Sixteen Binding Problems on One Protein Surface, with Worked Answers

The target is an MBL fold metallo-hydrolase from Eubacteriales, possibly one domain of a longer protein. The binder is a 65-residue minibinder.

Target sequence: MTYNLGDEILLKTAHNNHPGECLSYRIEHAGRSCCYVTDTEHYSVIDHHLSKFIKGSDIVIYDANFTDEEYNGYSGFDPKTGWGHSTWQEGIKLVQEAGAKKLVLFHHATHRTDAELDQIEIKAQAKYPDCIAAKEGMVLYI
Starting binder sequence: MNLFIYDEREGNGIRFSSETSEIEILSDELFEAALEEAKKSGFKLLNVDDSEEEFEEVVREFLRN

The predicted pose of the binder on its target:
């Protein structure tokens, strides 16, 4: 759905792929765009509907609550299938498929330490250089 | 215009200003104060947990003003 809010702002919305009352948002302003993608679960498959929604976006803020290892229950983790969140690895696949630009990893698990986030950011940047891990109070521009 | 898109259950969100083109990431300790400031300052508030009917009513109110 697309809404013209005035001030050259278009607001676009998409329902998450799964049951629930959760929306993803796309803000378009002055020829640039930012997507806020929350509470979406990828189930180890690229979501082509979501890929189309974020296509070409300048910034994608993505629900990277888990790592793939945690999500799939590897290395002694309990699997997180059905929890309604995604991974930084899936975020990279999605923005690459969609031709988006900056990936911002957000909605970090509550137990994620700053040191763990730094390591995740380094690993993510090795695969997708235009990636950052969001921190409280961070300011981005579109 | 100022938008605040937030996830009330998770305590996180973003603020967007069309005047400055800034997007501020808000979570943890800053989230509650930022939400209260947004309410006082007349930001357009979008709760990601709203039902479809609640969301559509919020947007209709935006467009009325």
């Amino acid at each position: 759905m697309t809404y013209n809010l005035g001030d050259e702002i278009l607001l676009k919305t998409a329902h998450n792929n799964h049951p629930g009352e959760c929306l993803s948002y796309r803000i378009e302003h002055a020829g640039r765009s930012c997507c806020y993608v929350t509470d979406t679960e990828h189930y180890s498959v690229i979501d082509h509907h979501l890929s189309k929604f974020i296509k070409g976006s300048d910034i994608v803020i993505y629900d990277a609550n888990f790592t793939d290892e945690e999500y799939n229950g590897y290395s002694g983790f309990d699997p997180k299938t059905g929890w309604g969140h995604s991974t930084w690895q899936e975020g990279i696949k999605l923005v690459q498929e969609a031709g988006a630009k900056k990936l911002v990893l957000f909605h970090h698990a509550t137990h994620r330490t700053d040191a763990e986030l730094d390591q995740i950011e380094i690993k993510a940047q090795a695969k997708y250089p235009d990636c950052i891990a969001a921190k409280e109070g961070m300011v981005l521009y579109i | 215009m100022n938008l605040f898109i937030y996830d009330e259950r998770e305590g996180n969100g973003i603020r967007f200003s069309s005047e400055t083109s800034e997007i501020e990431i808000l979570s943890d300790e800053l989230f509650e104060a930022a939400l209260e400031e947004a309410k006082k300052s007349g930001f357009k508030l979008l709760n990601v947990d709203d039902s479809e009917e609640e969301f559509e009513e919020v947007v209709r109110e935006f467009l009325r003003n």

Every structure and every binding effect below comes from computation; none has been measured in a laboratory.

The site is mostly a sheet surface. The target's L5, I9, L11, L23, Y25 and I27 form a broad nonpolar and aromatic area, with Y36 and I61 beside it. At one edge, the target's G137 to I142 form a strand that pairs with binder strand 3 through backbone hydrogen bonds. Acidic residues, D7, E21, D39 and E136, lie around the rim, and H15, H29 and H107 add polar, aromatic surface. In the starting model, the binder covers this area with strands 1 to 4 and helix 2.

Each problem compares a variant with the working design, the best design so far. Mutations made together are judged together.

1. The variant carries L3W, L46F and V48H. In the working design, L3 on strand 1 lies against the target's L5 and I27, and L46 on strand 4 against L11 and Y25. V48, in a loop, meets C22, Y25, Y36 and T38 and shares a backbone hydrogen bond with L23. Is this variant worth synthesizing if my goal is tighter binding?
Prediction: No, it probably binds worse, so the working design stays. W3 keeps L5 but loses I27, and F46 keeps L11 but loses Y25. H48 gives up Y36 and T38, although its side chain hydrogen-bonds to the backbone of L23. M1 also loses its contacts with L5, D7 and I9. A likely reason is size: the larger rings at 3 and 46 seem to fit less well than leucine.

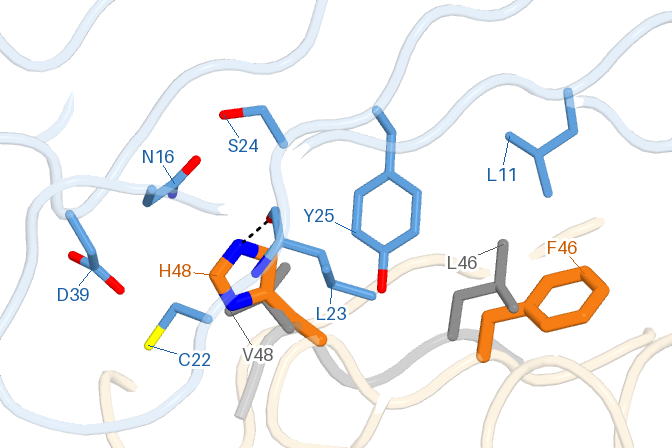
Close-up of V48H and L46F, with the old side chains in gray, the new ones in orange and target residues including C22, L23 and Y25 in blue. Each close-up shows one of several predicted models, with close polar atoms joined by dashes; the description keeps to bonds found in a majority of the models.

2. Characterise the effect of N12K plus F16L on binding to the target. Both positions are on strand 2. N12 hydrogen-bonds to the target's Y36 and H107 and rests against F106 and H107. F16 spans I9, I27, H29 and I142.
Prediction: Neutral; binding is essentially unaltered, and the working design is kept. K12 loses the hydrogen bonds but still covers F106 and H107, while the smaller L16 reaches only I27. Small gains appear elsewhere, with M1 meeting G6 and S21 meeting I142. These may offset the losses, though the contacts do not settle it.

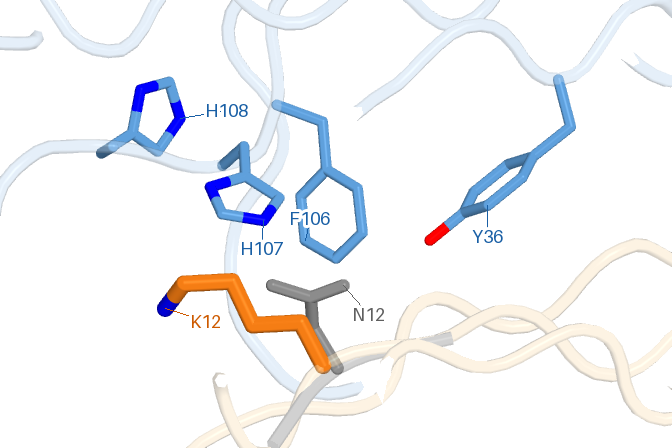
Close-up of N12K near the target's Y36, F106 and H107.

3. Would the variant with V48M and E52L outcompete the running best for the target? V48 contacts the target's C22, Y25, Y36 and T38 and pairs through its backbone with L23. E52, at the start of helix 2, sits against H15.
Prediction: Yes, plausibly it would, and it becomes the working design. The contacts do not obviously foretell this. M48 keeps only Y25 and Y36, L52 is only loosely near H15, E21 and L23, and both I14 and L46 lose contacts. One possible reason is charge: E52L removes a negative side chain from the neighbourhood of the target's acidic E21. The two mutations are not separated here.

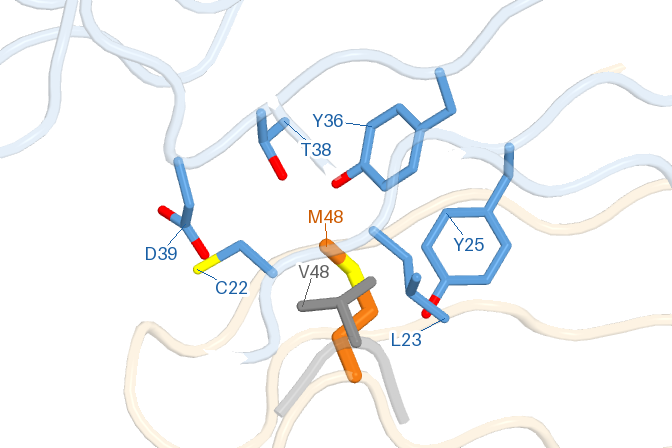
Close-up of V48M, with the target's L23, Y25 and Y36 among the residues drawn.

4. The next variant combines I25S and L46H. I25, on strand 3, is buried against the target's I61, F106, A134 and M138, and its backbone pairs with G137 and M138. L46, on strand 4, now makes only faint contact with L11. How does the pair look for binding?
Prediction: Poor; binding deteriorates by a large margin, and the variant is dropped. S25 retains only F106, and the backbone pairing at this position disappears. H46 gains a hydrogen bond and close contact with Y25, which evidently does not compensate. The likely reason is that a small polar serine cannot fill a nonpolar pocket, although L46H may also contribute.

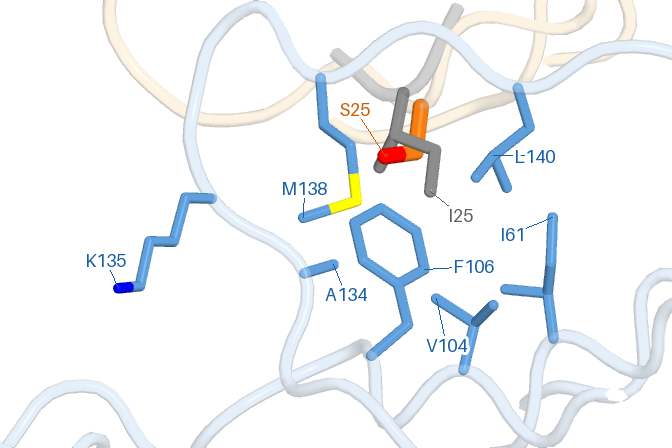
Close-up of I25S beside the target's I61, F106, A134 and M138.

5. Is the variant with K44L and M48V worth synthesizing if my goal is tighter binding? K44, on strand 4, has no lasting contact with the target. M48 touches the target's Y25 and Y36.
Prediction: Yes, likely worth it, and it becomes the working design. L44 now covers L5. V48, the starting residue restored, regains C22 and the backbone pairing with L23 while keeping Y25 and Y36. L46 also returns to L11. A plausible reason is that leucine offers L5 a nonpolar partner where lysine offered none, but the share due to each mutation is unknown.

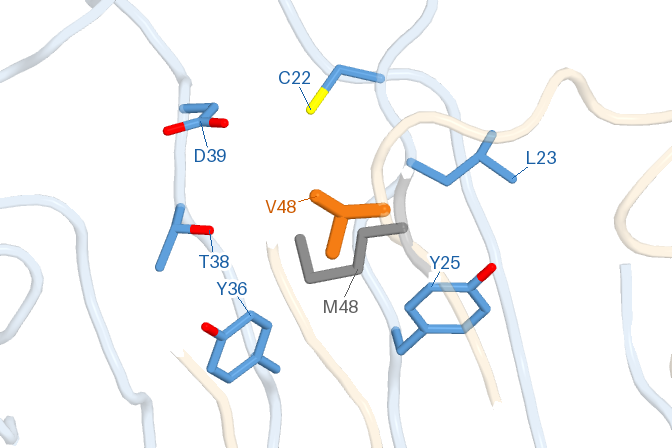
Close-up of M48V, with the target's C22, L23, Y25 and Y36 among the residues drawn.

6. Characterise the effect of N47L, E56V and V59I on binding to the target. N47, on strand 4, only grazes the target's Y25. On helix 2, E56 contacts the target's M1 and hydrogen-bonds to Y3, while V59 also lies against Y3.
Prediction: Neutral; binding is about the same, and the working design stays. L47 gains a backbone hydrogen bond to Y25, and I59 keeps Y3. V56 loses the hydrogen bond and has only slight contact with M1 and Y3. L52 picks up H15 and L23, while V48 loses C22. Gains and losses may roughly cancel.

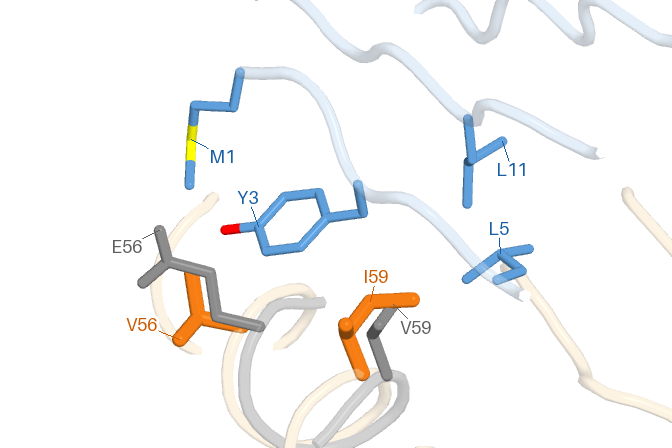
Close-up of V59I and E56V near the target's M1 and Y3.

7. Would the variant with L3R and L63I outcompete the running best? L3, on strand 1, sits against the target's L5 and I27. L63, near the end of helix 2, also covers L5.
Prediction: No, plausibly it would lose, and by a wide margin, so it is set aside. The R3 side chain hydrogen-bonds to the backbone of L5 and still touches that residue, but I27 is lost. I63 slips to a faint contact with N4, and M1 loses L5 and D7. The likely reason is that a charged arginine is poorly suited to the nonpolar ground around L5 and I27, though L63I could share the blame.

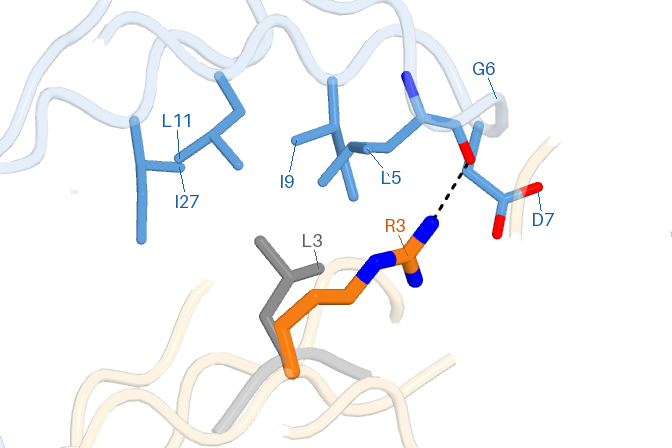
Close-up of L3R, with the target's L5, D7, I9 and I27 among the residues drawn.

8. The next variant carries S21R, E24V and F55V. S21 and E24 are on strand 3: S21 pairs through its backbone with the target's I142, and E24 lies along G137 and V139. F55, on helix 2, spreads over Y3, L11, T13, L23 and Y25. How does the trio look for binding?
Prediction: Promising; binding improves, and this becomes the working design. R21 keeps its backbone pairing and adds contact with H29 and I142. V24 keeps G137 but loses V139, and V55 retains only L23 and Y25. L52 now reaches H15 and L23, and N47 gains a backbone hydrogen bond to Y25. The contact changes do not clearly explain the result; one possibility is that uncharged valine suits the surface near G137 better than glutamate does.

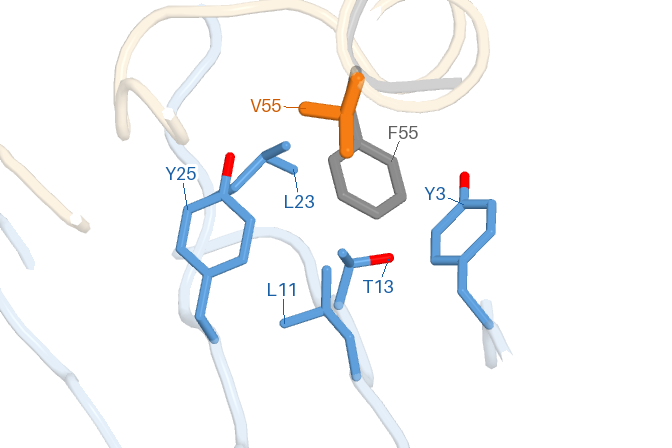
Close-up of F55V with the target's Y3, L11, T13, L23 and Y25.

9. Is the variant with D50Y and V55L worth synthesizing if my goal is tighter binding? D50, in the loop before helix 2, only brushes the target's E21 and L23. V55 covers L23 and Y25.
Prediction: Probably not; binding looks unchanged, and the working design stays. Y50 adds no more than a light touch on Y25. L55 recovers Y3 and T13 while keeping L23 and Y25, but E56 loses Y3. The larger leucine reaches further, yet the extra contact seems to bring no net benefit.

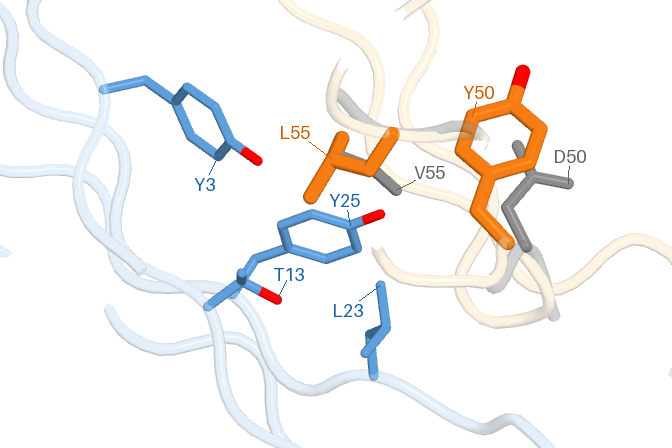
Close-up of V55L and D50Y near the target's Y3, T13, L23 and Y25.

10. Characterise the effect of M1L plus L30F on binding to the target. M1, at the start of the chain, touches the target's L5 and I9. L30, at the start of helix 1, touches E136.
Prediction: Neutral; binding is unaltered, and nothing is carried forward. L1 keeps both contacts and adds a backbone hydrogen bond to D7. F30 keeps E136 and likewise adds a backbone hydrogen bond to it. The simplest reading is that each mutation swaps one nonpolar side chain for another, leaving the character of the surface much the same.

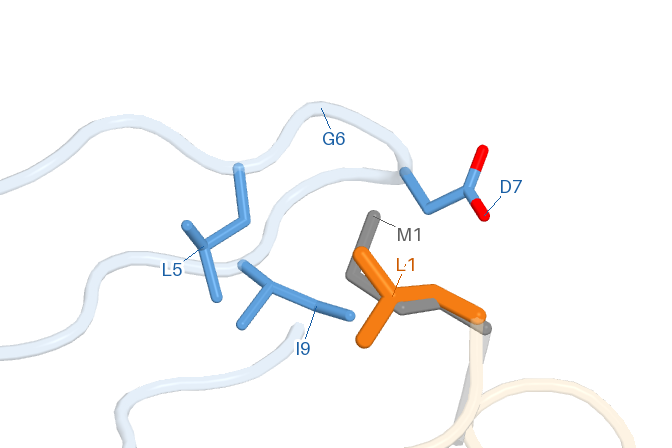
Close-up of M1L near the target's L5, D7 and I9.

11. Would the variant with E22Y and V24I outcompete the running best? Both residues are on strand 3. E22 lies against the target's V139 and Y141, and V24 against G137.
Prediction: No, plausibly it would lose, and the working design stays. Y22 and I24 keep exactly the same partners. F16 gains I9, while S18 loses H29. These contacts do not account for the decline; the added bulk of one or both side chains may fit poorly along this strand.

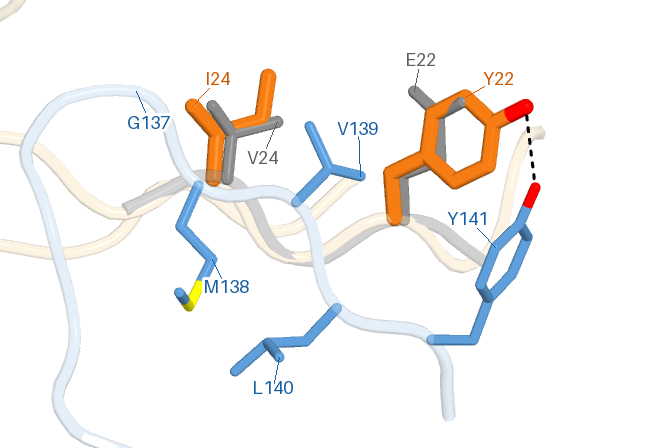
Close-up of E22Y and V24I beside the target's G137, V139 and Y141.

12. In the next variant, E10A and E29R alter two loops. E10 rests on the target's H107. E29 makes a backbone hydrogen bond to E136, with its own negative charge near that acidic residue. How does the pair look for binding?
Prediction: Unremarkable, with binding unchanged, so the working design is kept. A10 still meets H107. R29 keeps the backbone hydrogen bond and replaces a charge clash with a salt bridge to E136. That the salt bridge brings no visible gain may mean it matters little at this rim, or that E10A offsets it.

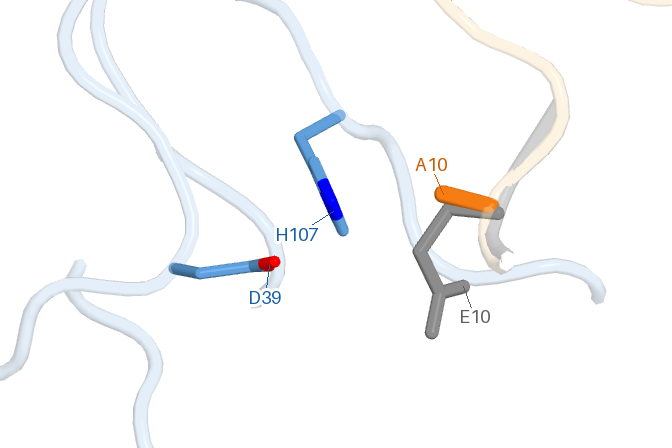
Close-up of E10A near the target's D39 and H107.

13. Is the variant with R9L, D28E and L44D worth synthesizing if my goal is tighter binding? R9, in a loop, forms a salt bridge with the target's D39. D28, in another loop, places its negative charge near E136. L44, on strand 4, covers L5.
Prediction: No, it probably binds worse, and it is not adopted. L9 has no lasting contact, and D44 only skims L5. E28 leaves the repulsion with E136 in place. R21 gains a side-chain hydrogen bond to the backbone of I142, without rescuing the variant. The likely reason is the loss of a favourable charge pair, a nonpolar contact, or both.

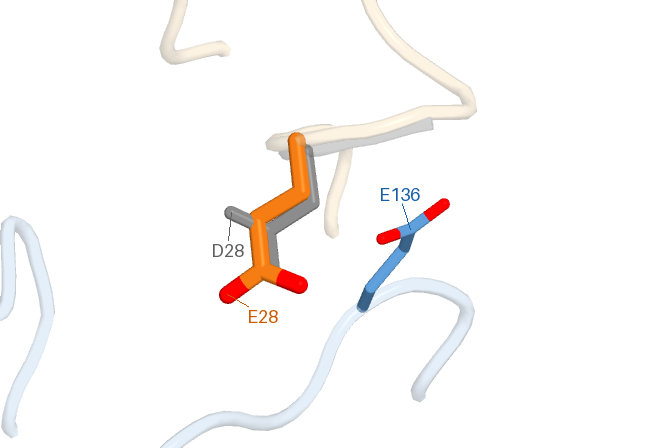
Close-up of D28E near the target's E136.

14. Characterise the effect of N47Y, D49L and L63Y on binding to the target. N47 makes a backbone hydrogen bond to the target's Y25. D49, in the next loop, holds its negative charge near D39. L63 covers L5.
Prediction: Unfavourable; binding suffers, and the working design stays. Y47 keeps its backbone hydrogen bond, L49 removes the like charge, and Y63 adds a side-chain hydrogen bond to the backbone of L5. Yet S18 loses H29, V24 loses G137 and S27 loses F106. The local changes look harmless, so the contacts offer no clear reason.

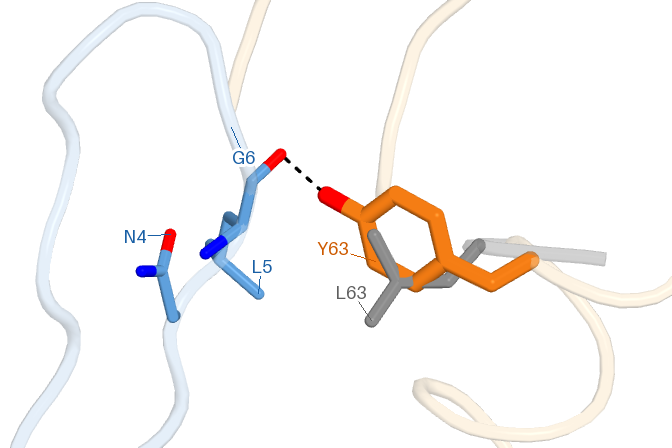
Close-up of L63Y near the target's N4, L5 and G6.

15. Would the variant with E10Y and L63K outcompete the running best? E10 rests on the target's H107, and L63 covers L5.
Prediction: Plausibly not; they look evenly matched, and the working design is retained. Y10 keeps H107 and adds H85. K63 gives up L5 for a side-chain hydrogen bond to the backbone of N4. The aromatic gain at 10 may balance the nonpolar loss at 63, or both positions may simply be tolerant.

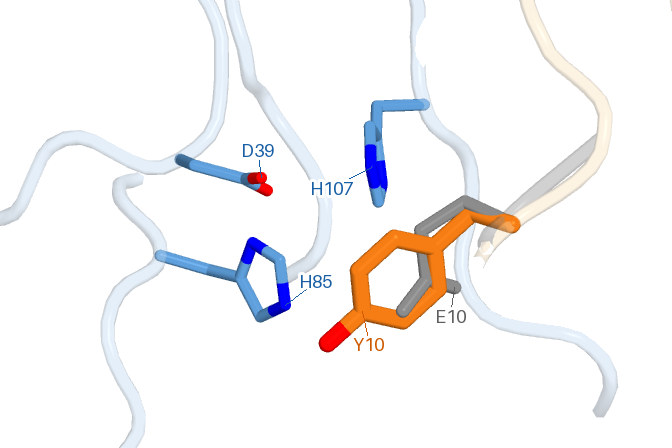
Close-up of E10Y near the target's D39, H85 and H107.

16. The variant here carries N12K, I23V and S51T. N12, on strand 2, makes a backbone hydrogen bond to the target's Y36 and lies against F106. I23, on strand 3, sits among C34, L140 and I142 and pairs through its backbone with L140. S51, in a loop, lightly meets E21 and L23. How does the trio look for binding?
Prediction: Unremarkable, with binding unchanged, so the working design stands. K12 loses the hydrogen bond but adds H107. V23 keeps every contact of I23, and T51 retains a slight touch on L23. The likely reason is that valine preserves the nonpolar character needed at 23.

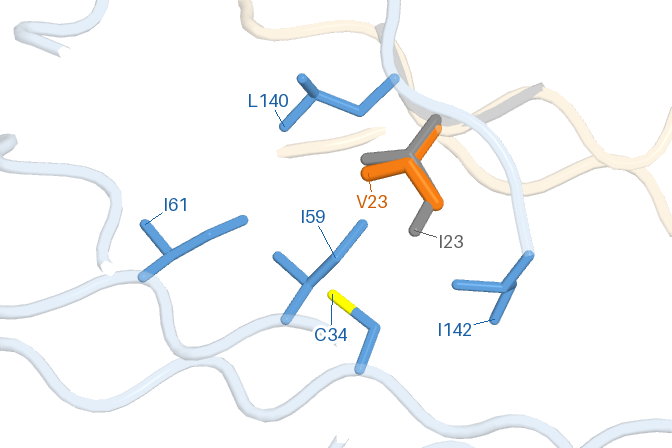
Close-up of I23V, with the target's C34, L140 and I142 among the residues drawn.

The best design overall is therefore the one reached in problem 8. It differs from the start by S21R, E24V, K44L, E52L and F55V, and is predicted to bind far better than the start.

Final binder sequence: MNLFIYDEREGNGIRFSSETREIVILSDELFEAALEEAKKSGFLLLNVDDSLEEVEEVVREFLRN

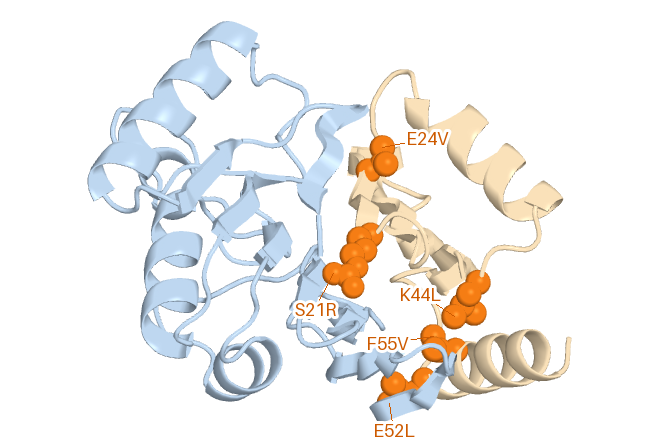
The whole final complex, with the target in pale blue, the binder in pale orange and the side chains that differ from the start as orange spheres.

What this target wants from a binder

The predictions favor a nonpolar core. Leucine at 3 faces the target's L5 and I27; tryptophan and arginine there both appear in losing variants. Isoleucine at 25 fills the pocket around F106, A134 and M138, and the variant with serine there fares far worse. Isoleucine or valine serves at 23. Leucine at 46 is the safest choice, since phenylalanine and histidine both feature in losing combinations. At 48, valine and methionine each appear in improved designs, while histidine appears in a weaker one.

Leucine at 44 has support from both directions: it arrives in a gain, and aspartate there accompanies a loss. Leucine at 52 and valine at 24 also arrive with gains, though neither is isolated. At 55, valine and leucine look equivalent.

Charge deserves attention at the rim. Arginine at 9 pairs with the target's D39, and its removal coincides with a loss. Arginine at 21 belongs to an improved trio. More salt bridges are not automatically better, as E29R shows.

Positions 1, 10, 12, 16 and 30 tolerate the changes tried. Position 63 is ambiguous: isoleucine and tyrosine appear in losing variants, but lysine in a neutral one. What to avoid, on these predictions, is polar or charged side chains over the nonpolar centre, and extra bulk along strand 3 where the contacts are already made.